Side-chain requirements of a minibinder against a formylmethanofuran dehydrogenase subunit E domain protein

A protein surface that mixes exposed nonpolar side chains with hydroxyls and charges poses a double problem: a binder must cover the nonpolar parts while compensating any polar group that it strips of water. The site considered here is such a surface, formed by helices and loops of a bacterial formylmethanofuran dehydrogenase subunit E domain-containing protein. Nothing here is measured, and all structures and effects on binding are computed predictions.

Target sequence: MRDPLAELLGALEPGGTFRYTYEDAVKLSGHSCPTVAGAYLMTAVALRALYPDGVGVRGEVEVAMGGPPDDGGTGPMAQVIALLTGAAPQTGFGGLMGKFRRKDLLTFDPALRGRVRFRRVDTGAAVEVTYSPASVPPAPEMSPLMVAVLGGRATAEEQRRFGALWQARVRDILTGDPARVVQVARAA

Starting minibinder, 63 residues: SEESKYSKSEKKLFKKLMRDLKEGDHDEFLAKIDKYLEKNDKGFINYTLDFYEKYGADEMGED

Predicted complex (target, then binder):
């Protein structure tokens, strides 16, 4: 991602880029799960669609989340998307002399019914993205293992297996064909 | 069954939680539990976990 504010203020050389990885999303969130993986993949797919001939530009994309900030995974997803795109909610950077605003580039719109809209500020081009992790199902033993862990009855071996299977599914989501779990459509 | 112990809304939630476990919708399962615990103690959740452990896997021989 290019970042014109970072170039102006000397955090990047002219023409330099920030490279964000899934590990950066995990560091921000404090966990690795299908929700964090989904936010990362949705953003990657959306930016590829919006910037087909180049590198995306942080702070030049607006994001609308398809639910209220306190609903399920919407808040955590929004934090990851904000990290990657520079589109911040009301708590973001207010700008510098009317430019480089991060604040209010990310909003919450329940009318999108769980979709996430990414829009280029410069062109108005937009896509809407959905995430369906059920297309990568968990291992069959995950339900009984999860119940054993949550109930405080799991052995040390069962706890390790639960964690390993949890991360194996996250890995499958991240490394498989994105079209399996992410659908993208052009928006008006 | 302890239906008289729990509210109608808790009985509906129990069915949704059991469906989530059956279908492997673990993120939905965890989200519903977390939302419930914002306003309630864990007694109902412990009941649900115990029920699944006894009947949710291979429970056909336990009746």
């Amino acid at each position: 991602m290019r970042d014109p504010l970072a170039e102006l203020l000397g955090a990047l050389e002219p023409g330099g880029t920030f490279r964000y990885t899934y590990e950066d999303a995990v560091k921000l969130s404090g966990h690795s799960c299908p929700t964090v993986a989904g936010a990362y993949l949705m953003t990657a797919v959306a930016l590829r669609a919006l910037y087909p001939d180049g590198v995306g530009v942080r702070g030049e994309v607006e994001v609308a989340m398809g639910g209220p900030p306190d609903d399920g995974g919407t808040g955590p997803m929004a934090q990851v998307i904000a990290l990657l795109t520079g589109a911040a909610p009301q708590t973001g950077f207010g700008g510098l002399m009317g430019k480089f605003r991060r604040k209010d580039l990310l909003t919450f719109d329940p009318a999108l019914r769980g979709r996430v809209r990414f829009r280029r500020v410069d062109t108005g081009a937009a896509v809407e993205v959905t995430y369906s992790p059920a297309s990568v199902p968990p291992a069959p033993e995950m339900s009984p293992l999860m119940v054993a862990v949550l109930g405080g009855r799991a052995t040390a071996e069962e706890q390790r297996r639960f964690g390993a299977l949890w991360q194996a599914r996250v890995r499958d989501i991240l490394t498989g064909d994105p079209a399996r779990v992410v659908q993208v459509a052009r928006a008006a | 069954s302890e239906e008289s112990k729990y509210s109608k809304s808790e009985k509906k939630l129990f069915k949704k939680l059991m469906r989530d476990l059956k279908e492997g919708d673990h993120d939905e399962f965890l989200a519903k539990i977390d939302k419930y615990l914002e306003k309630n103690d864990k007694g109902f959740i412990n009941y649900t976990l115990d029920f699944y452990e006894k009947y949710g896997a291979d429970e056909m021989g336990e009746d």

Each trial mutates the parent sequence, meaning the best-ranked binder at that point. Mutated residues always belong to the binder, and target residues are identified as such.

Trial 1 combines Gly24→Thr, in a loop, with His26→Met, in helix 2. The starting design has no reliable placement on the target, so neither original residue has assignable contacts. The variant is predicted to bind less avidly than the parent sequence and is set aside. Its placement is also uncertain, leaving the loss unexplained.

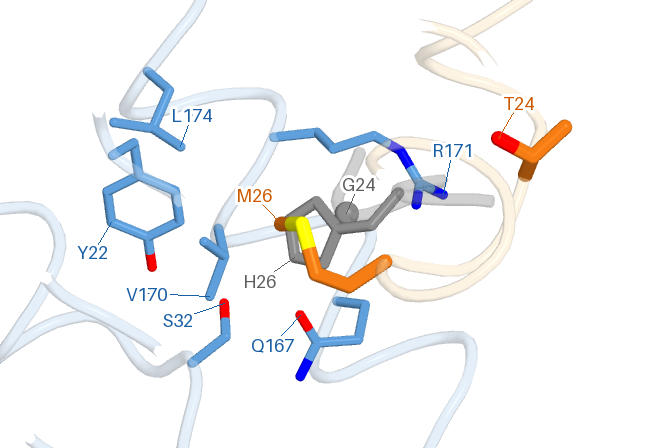
His26→Met and Gly24→Thr near target Tyr22, Gln167 and Arg171, with the old binder laid onto the new pose, old side chains in gray, new ones in orange and target residues in blue. In every panel, a dashed line is a polar contact in that particular model; the text counts only contacts that most of the models share.

Trial 2 makes Ala31→Phe in helix 2, where the alanine likewise has no assignable partner. The predicted affinity, set against the parent sequence, comes out far ahead, and the mutation is carried forward. The binder now adopts a defined pose, with Phe31 against target Thr35, Gly72 and Gly73. Glycines leave the backbone exposed, and a flat ring can probably cover this surface where a methyl group falls short.

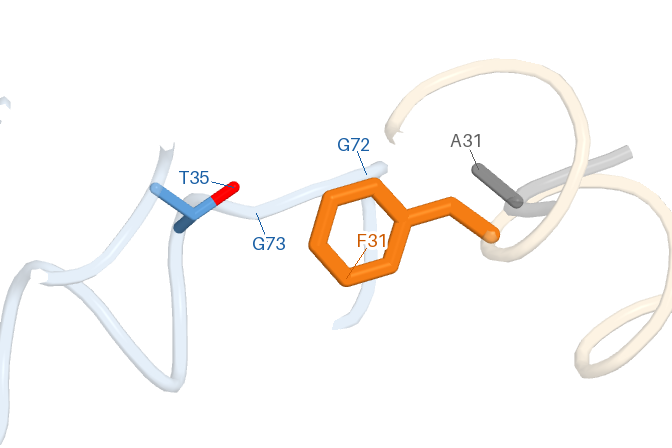
Ala31→Phe with target Thr35, Gly72 and Gly73.

Trial 3 pairs His26→Ser with Tyr52→Leu. His26 lies among target Pro138, Met142, Ser143, Met146 and Trp166 and hydrogen-bonds to that serine, while Tyr52, in helix 3, rests on target Ser143 and Val147. In this variant, the modelled interaction is greatly weakened, and the parent sequence stands. No dependable pose remains. Serine probably cannot fill the space of the imidazole, but loss of the tyrosine ring could also be responsible.

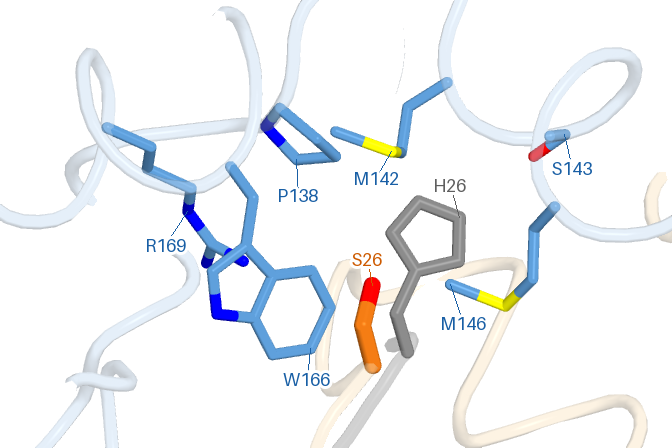
His26→Ser with target Pro138, Met142, Ser143, Met146 and Trp166.

Trial 4 makes Tyr52→His alone, replacing the ring that covers target Ser143 and Val147. After this mutation, the binder is predicted to show a loss in affinity relative to the parent sequence, so tyrosine stays. His52 touches the same two residues, and the contacts alone do not explain the difference. A smaller, more polar ring may shield the valine less well.

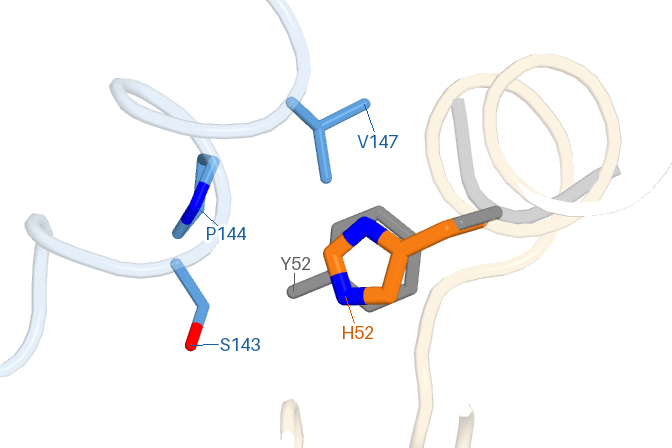
Tyr52→His with target Ser143, Pro144 and Val147.

Trial 5 makes Leu49→Ala in helix 3, where the leucine meets target Val147 and Leu150. Predicted binding goes down sharply, and leucine is retained. The variant cannot be placed with confidence, which suggests that the binder depends on a side chain long enough to reach this hydrophobic patch.

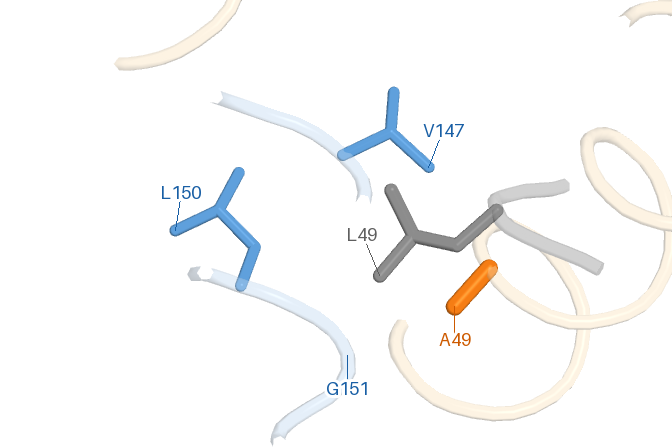
Leu49→Ala with target Val147, Leu150 and Gly151.

Trial 6 combines Glu3→Phe with Asp27→Glu. Glu3, in a loop, has no persistent target contact, whereas Asp27, in helix 2, touches target Pro34 and hydrogen-bonds to the backbone and side chain of target Thr35. The pair is expected to raise affinity for the target, and both mutations are carried forward. Glu27 keeps these interactions and adds packing against target Thr35 and Trp166, while Phe3 finds no lasting partner. Binder His26 gains a hydrogen bond to the backbone of target Ser143, and binder Phe31 loses contact with target Thr35. The longer acid may let helix 2 settle differently, but neither mutation can be credited alone.

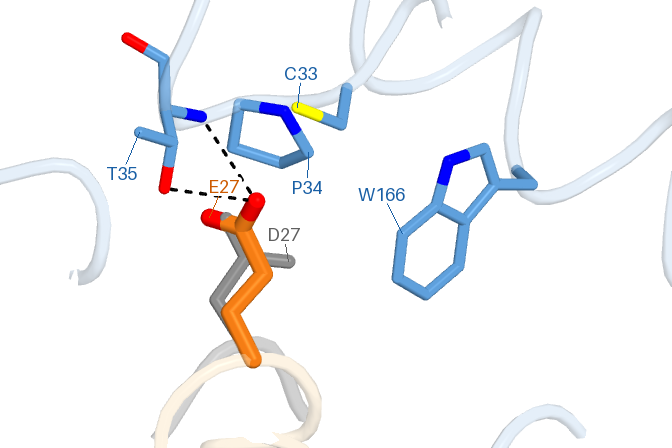
Asp27→Glu with target Cys33, Pro34, Thr35 and Trp166.

Trial 7 pairs Glu27→Asp, at the contact with target Pro34, Thr35 and Trp166, with Met60→Glu, at a loop position lacking a stable partner. The variant is expected to bind about as well as the parent sequence, which is kept. Asp27 retains the hydrogen bonds and touches target Pro34 and Trp166, the shifts at binder His26 and Phe31 reverse, and Glu60 makes no lasting contact. Either acid therefore seems acceptable at position 27, which cautions against attributing the preceding gain to Glu27.

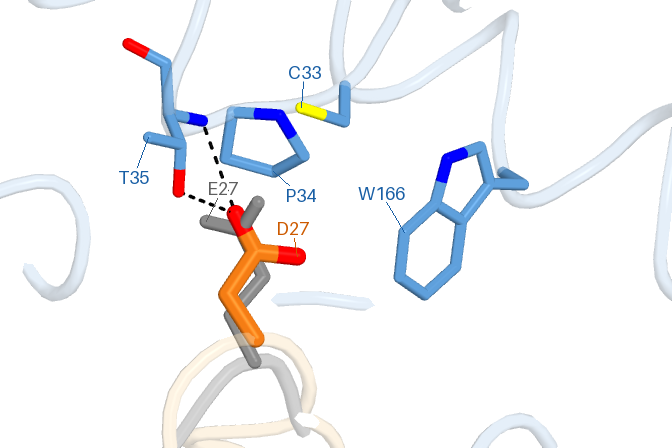
Glu27→Asp with target Cys33, Pro34, Thr35 and Trp166.

Trial 8 combines Leu21→Ser with His26→Tyr. Leu21, in helix 1, lies against target Ser143 and Val147 and hydrogen-bonds to that serine through its backbone. His26 bonds to the same serine from its niche beside target Met146 and Trp166. The computed affinity comes out far behind that of the parent sequence, and neither mutation is kept. The pose becomes uncertain. Tyrosine may be too large for the niche, and serine may leave the target valine uncovered, but these effects cannot be separated.

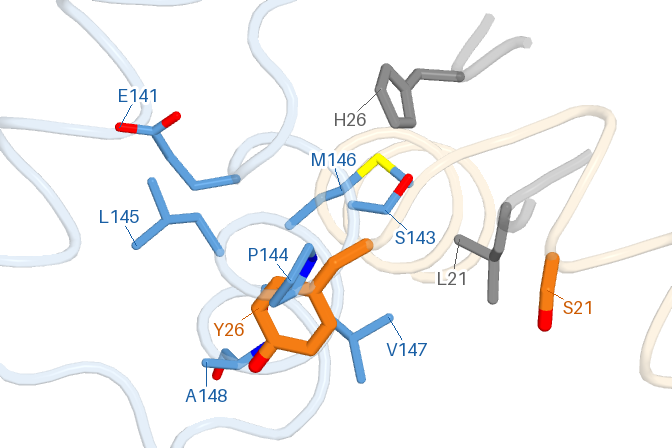
His26→Tyr and Leu21→Ser, laid onto the earlier design's pose, with target Ser143, Pro144, Met146 and Val147.

Trial 9 makes Phe29→Leu in helix 2, where the ring spans target Met146 and Leu150. The predicted interaction is greatly weakened, so phenylalanine stays. Leu29 reaches only the methionine. Binder His26 also loses target Trp166 and its bond to the backbone of target Ser143, and binder Tyr52 loses a contact with target Pro144. The ring thus appears both to cover nonpolar surface and to keep other interface residues in register.

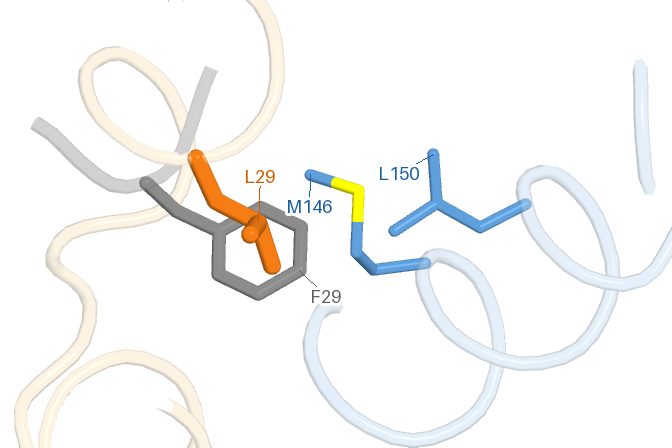
Phe29→Leu with target Met146 and Leu150.

Trial 10 makes Gly61→Pro in the C-terminal loop, where the glycine has no consistent contact with the target. After this mutation, the binder is predicted to show a gain in affinity over the parent sequence, and proline is carried forward. Pro61 has no consistent partner either, so contacts do not account for the gain. Proline restricts backbone motion, and a less flexible tail is one possible cause.

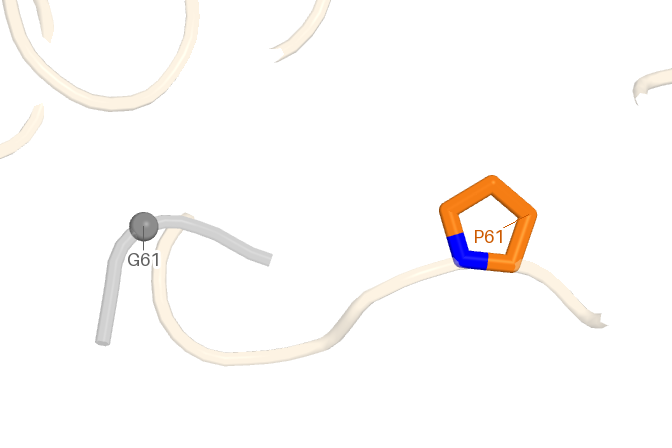
Gly61→Pro, with the old binder laid onto the new pose and no target residue near enough to be drawn.

Trial 11 makes Gly24→Trp in the loop preceding helix 2, where the glycine only grazes target Pro138, Ser143 and Arg169. Modelled binding goes down steeply, and glycine is retained. No reliable pose is found. The indole may crowd the target, or the turn may need backbone angles that favor glycine. The latter would also fit trial 1, although threonine there accompanies a second mutation.

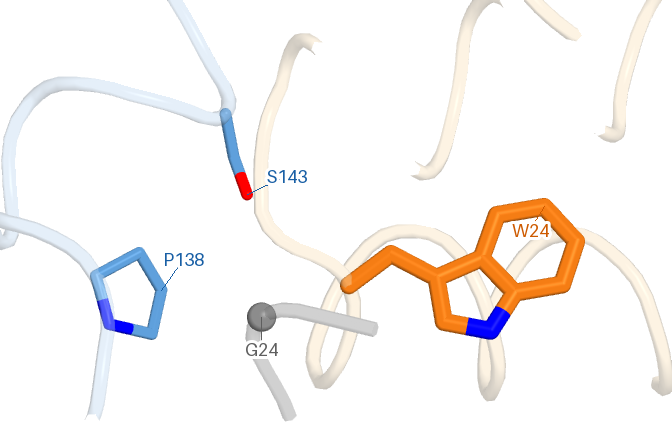
Gly24→Trp, laid onto the earlier design's pose, with target Pro138 and Ser143.

Trial 12 makes Glu27→Ile, replacing the acid that hydrogen-bonds to target Thr35 and touches target Pro34 and Trp166. This mutation is expected to lower affinity greatly and is not kept. The binder no longer has a well-defined position. Isoleucine cannot accept side-chain hydrogen bonds, so the likely cost is the pairing with the threonine that both acids provide.

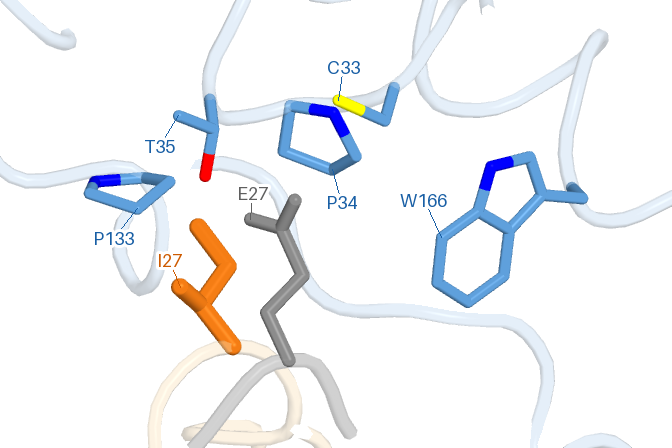
Glu27→Ile, laid onto the earlier design's pose, with target Pro34, Thr35 and Trp166.

Trial 13 makes Phe29→Arg at the contact with target Met146 and Leu150. The variant is predicted to bind far less avidly than the parent sequence and is set aside. Its placement is unreliable. Burying a charge against these side chains is probably costly, and together with the leucine variant this suggests a need for both nonpolar character and the breadth of a ring.

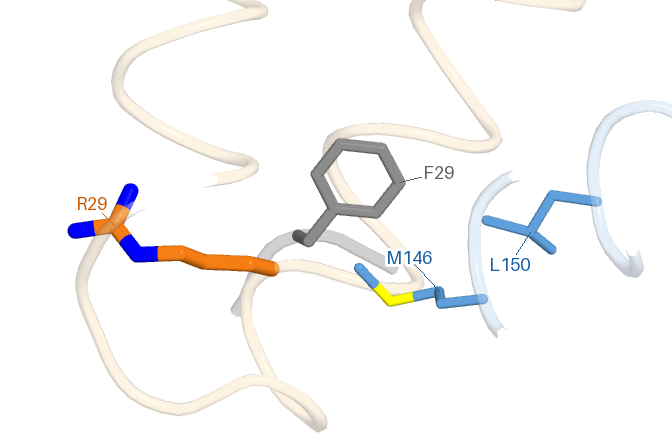
Phe29→Arg with target Met146 and Leu150.

Trial 14 makes Leu49→His, where the leucine covers target Val147 and Leu150. The predicted affinity, set against the parent sequence, comes out far behind, and leucine stays. No trustworthy pose emerges. Histidine has the bulk that alanine lacks but is flat and polar, so the position appears to need size and hydrophobicity together.

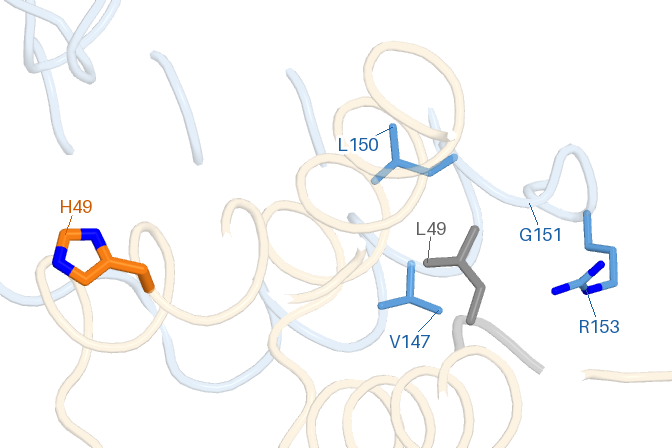
Leu49→His, laid onto the earlier design's pose, with target Val147, Leu150, Gly151 and Arg153.

Trial 15 combines Leu21→Tyr, at the contact with target Ser143 and Val147, with Glu27→Val, at the contact with target Pro34, Thr35 and Trp166. The computed interaction is greatly weakened, and the parent sequence stands. Tyr21 keeps the contacts of leucine and adds target Pro144. Val27 still touches target Pro34 and Trp166 but loses target Thr35 entirely. Elsewhere, binder Leu30 gains target Trp166, while binder Tyr52 and Glu53 lose target Ser143 and Val147, respectively. The missing hydrogen bonds are a plausible cause, in line with the isoleucine variant, although the tyrosine may contribute.

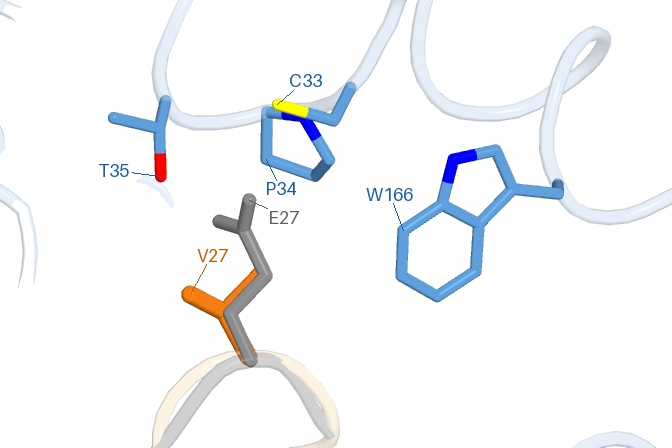
Glu27→Val with target Cys33, Pro34, Thr35 and Trp166.

Trial 16 makes Glu53→Gln in helix 3, where the glutamate touches target Val147 and forms a salt bridge with target Arg153. After this mutation, the binder is predicted to show roughly the same affinity as the parent sequence, which is kept. Gln53 loses the valine contact and hydrogen-bonds to the arginine. A neutral polar partner seems sufficient, perhaps because binder Asp50 can also pair with that arginine.

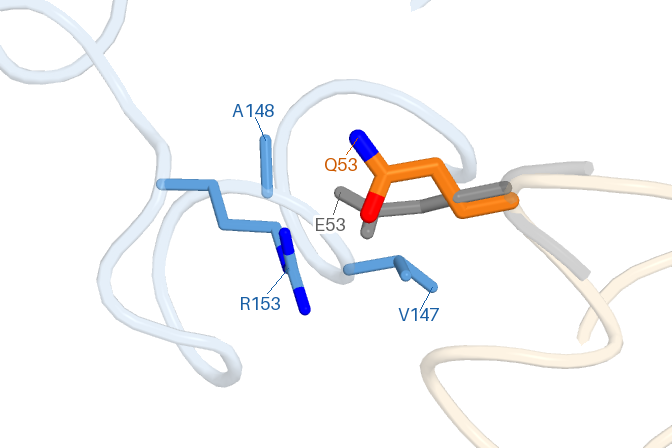
Glu53→Gln with target Val147, Ala148 and Arg153.

The best design overall is the trial 10 variant, which carries Glu3→Phe, Asp27→Glu, Ala31→Phe and Gly61→Pro. It is predicted to bind far better than the starting design, and its interface is modelled with confidence.

Final sequence: SEFSKYSKSEKKLFKKLMRDLKEGDHEEFLFKIDKYLEKNDKGFINYTLDFYEKYGADEMPED

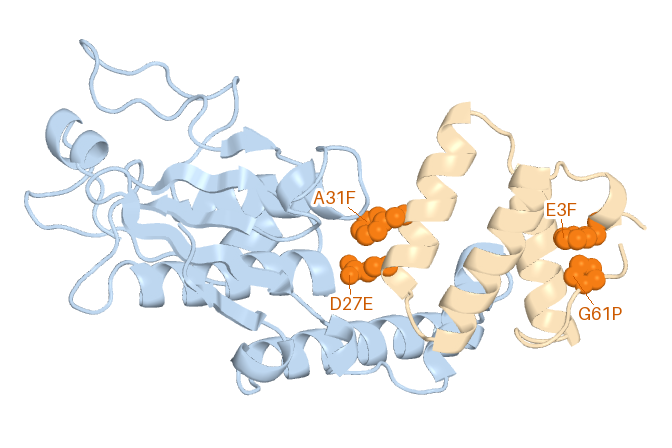
The final complex, with the target in pale blue, the binder in pale orange and side chains that differ from the start as orange spheres.

The predictions favor a binder that covers target Met146, Val147 and Leu150 with large, mostly nonpolar side chains: phenylalanine at position 29, leucine at 49, and tyrosine rather than histidine at 52. They also favor an aromatic ring at 31 over target Gly72 and Gly73, and either acid at 27 to hydrogen-bond with target Thr35. Binder Leu21 and His26 engage target Ser143 and appear worth keeping, although neither is mutated alone. Binder Leu30 adds hydrophobic cover, and binder Lys35 and Asp50 pair with target Asp70 and Arg153, respectively, but these roles rest on the modelled structure only. Position 53 accepts an acid or its amide, and proline is favored at 61, away from the interface. The changes to avoid, by these predictions, are smaller or more polar side chains at 29 and 49, an aliphatic residue in place of the acid at 27, and a bulky replacement for Gly24.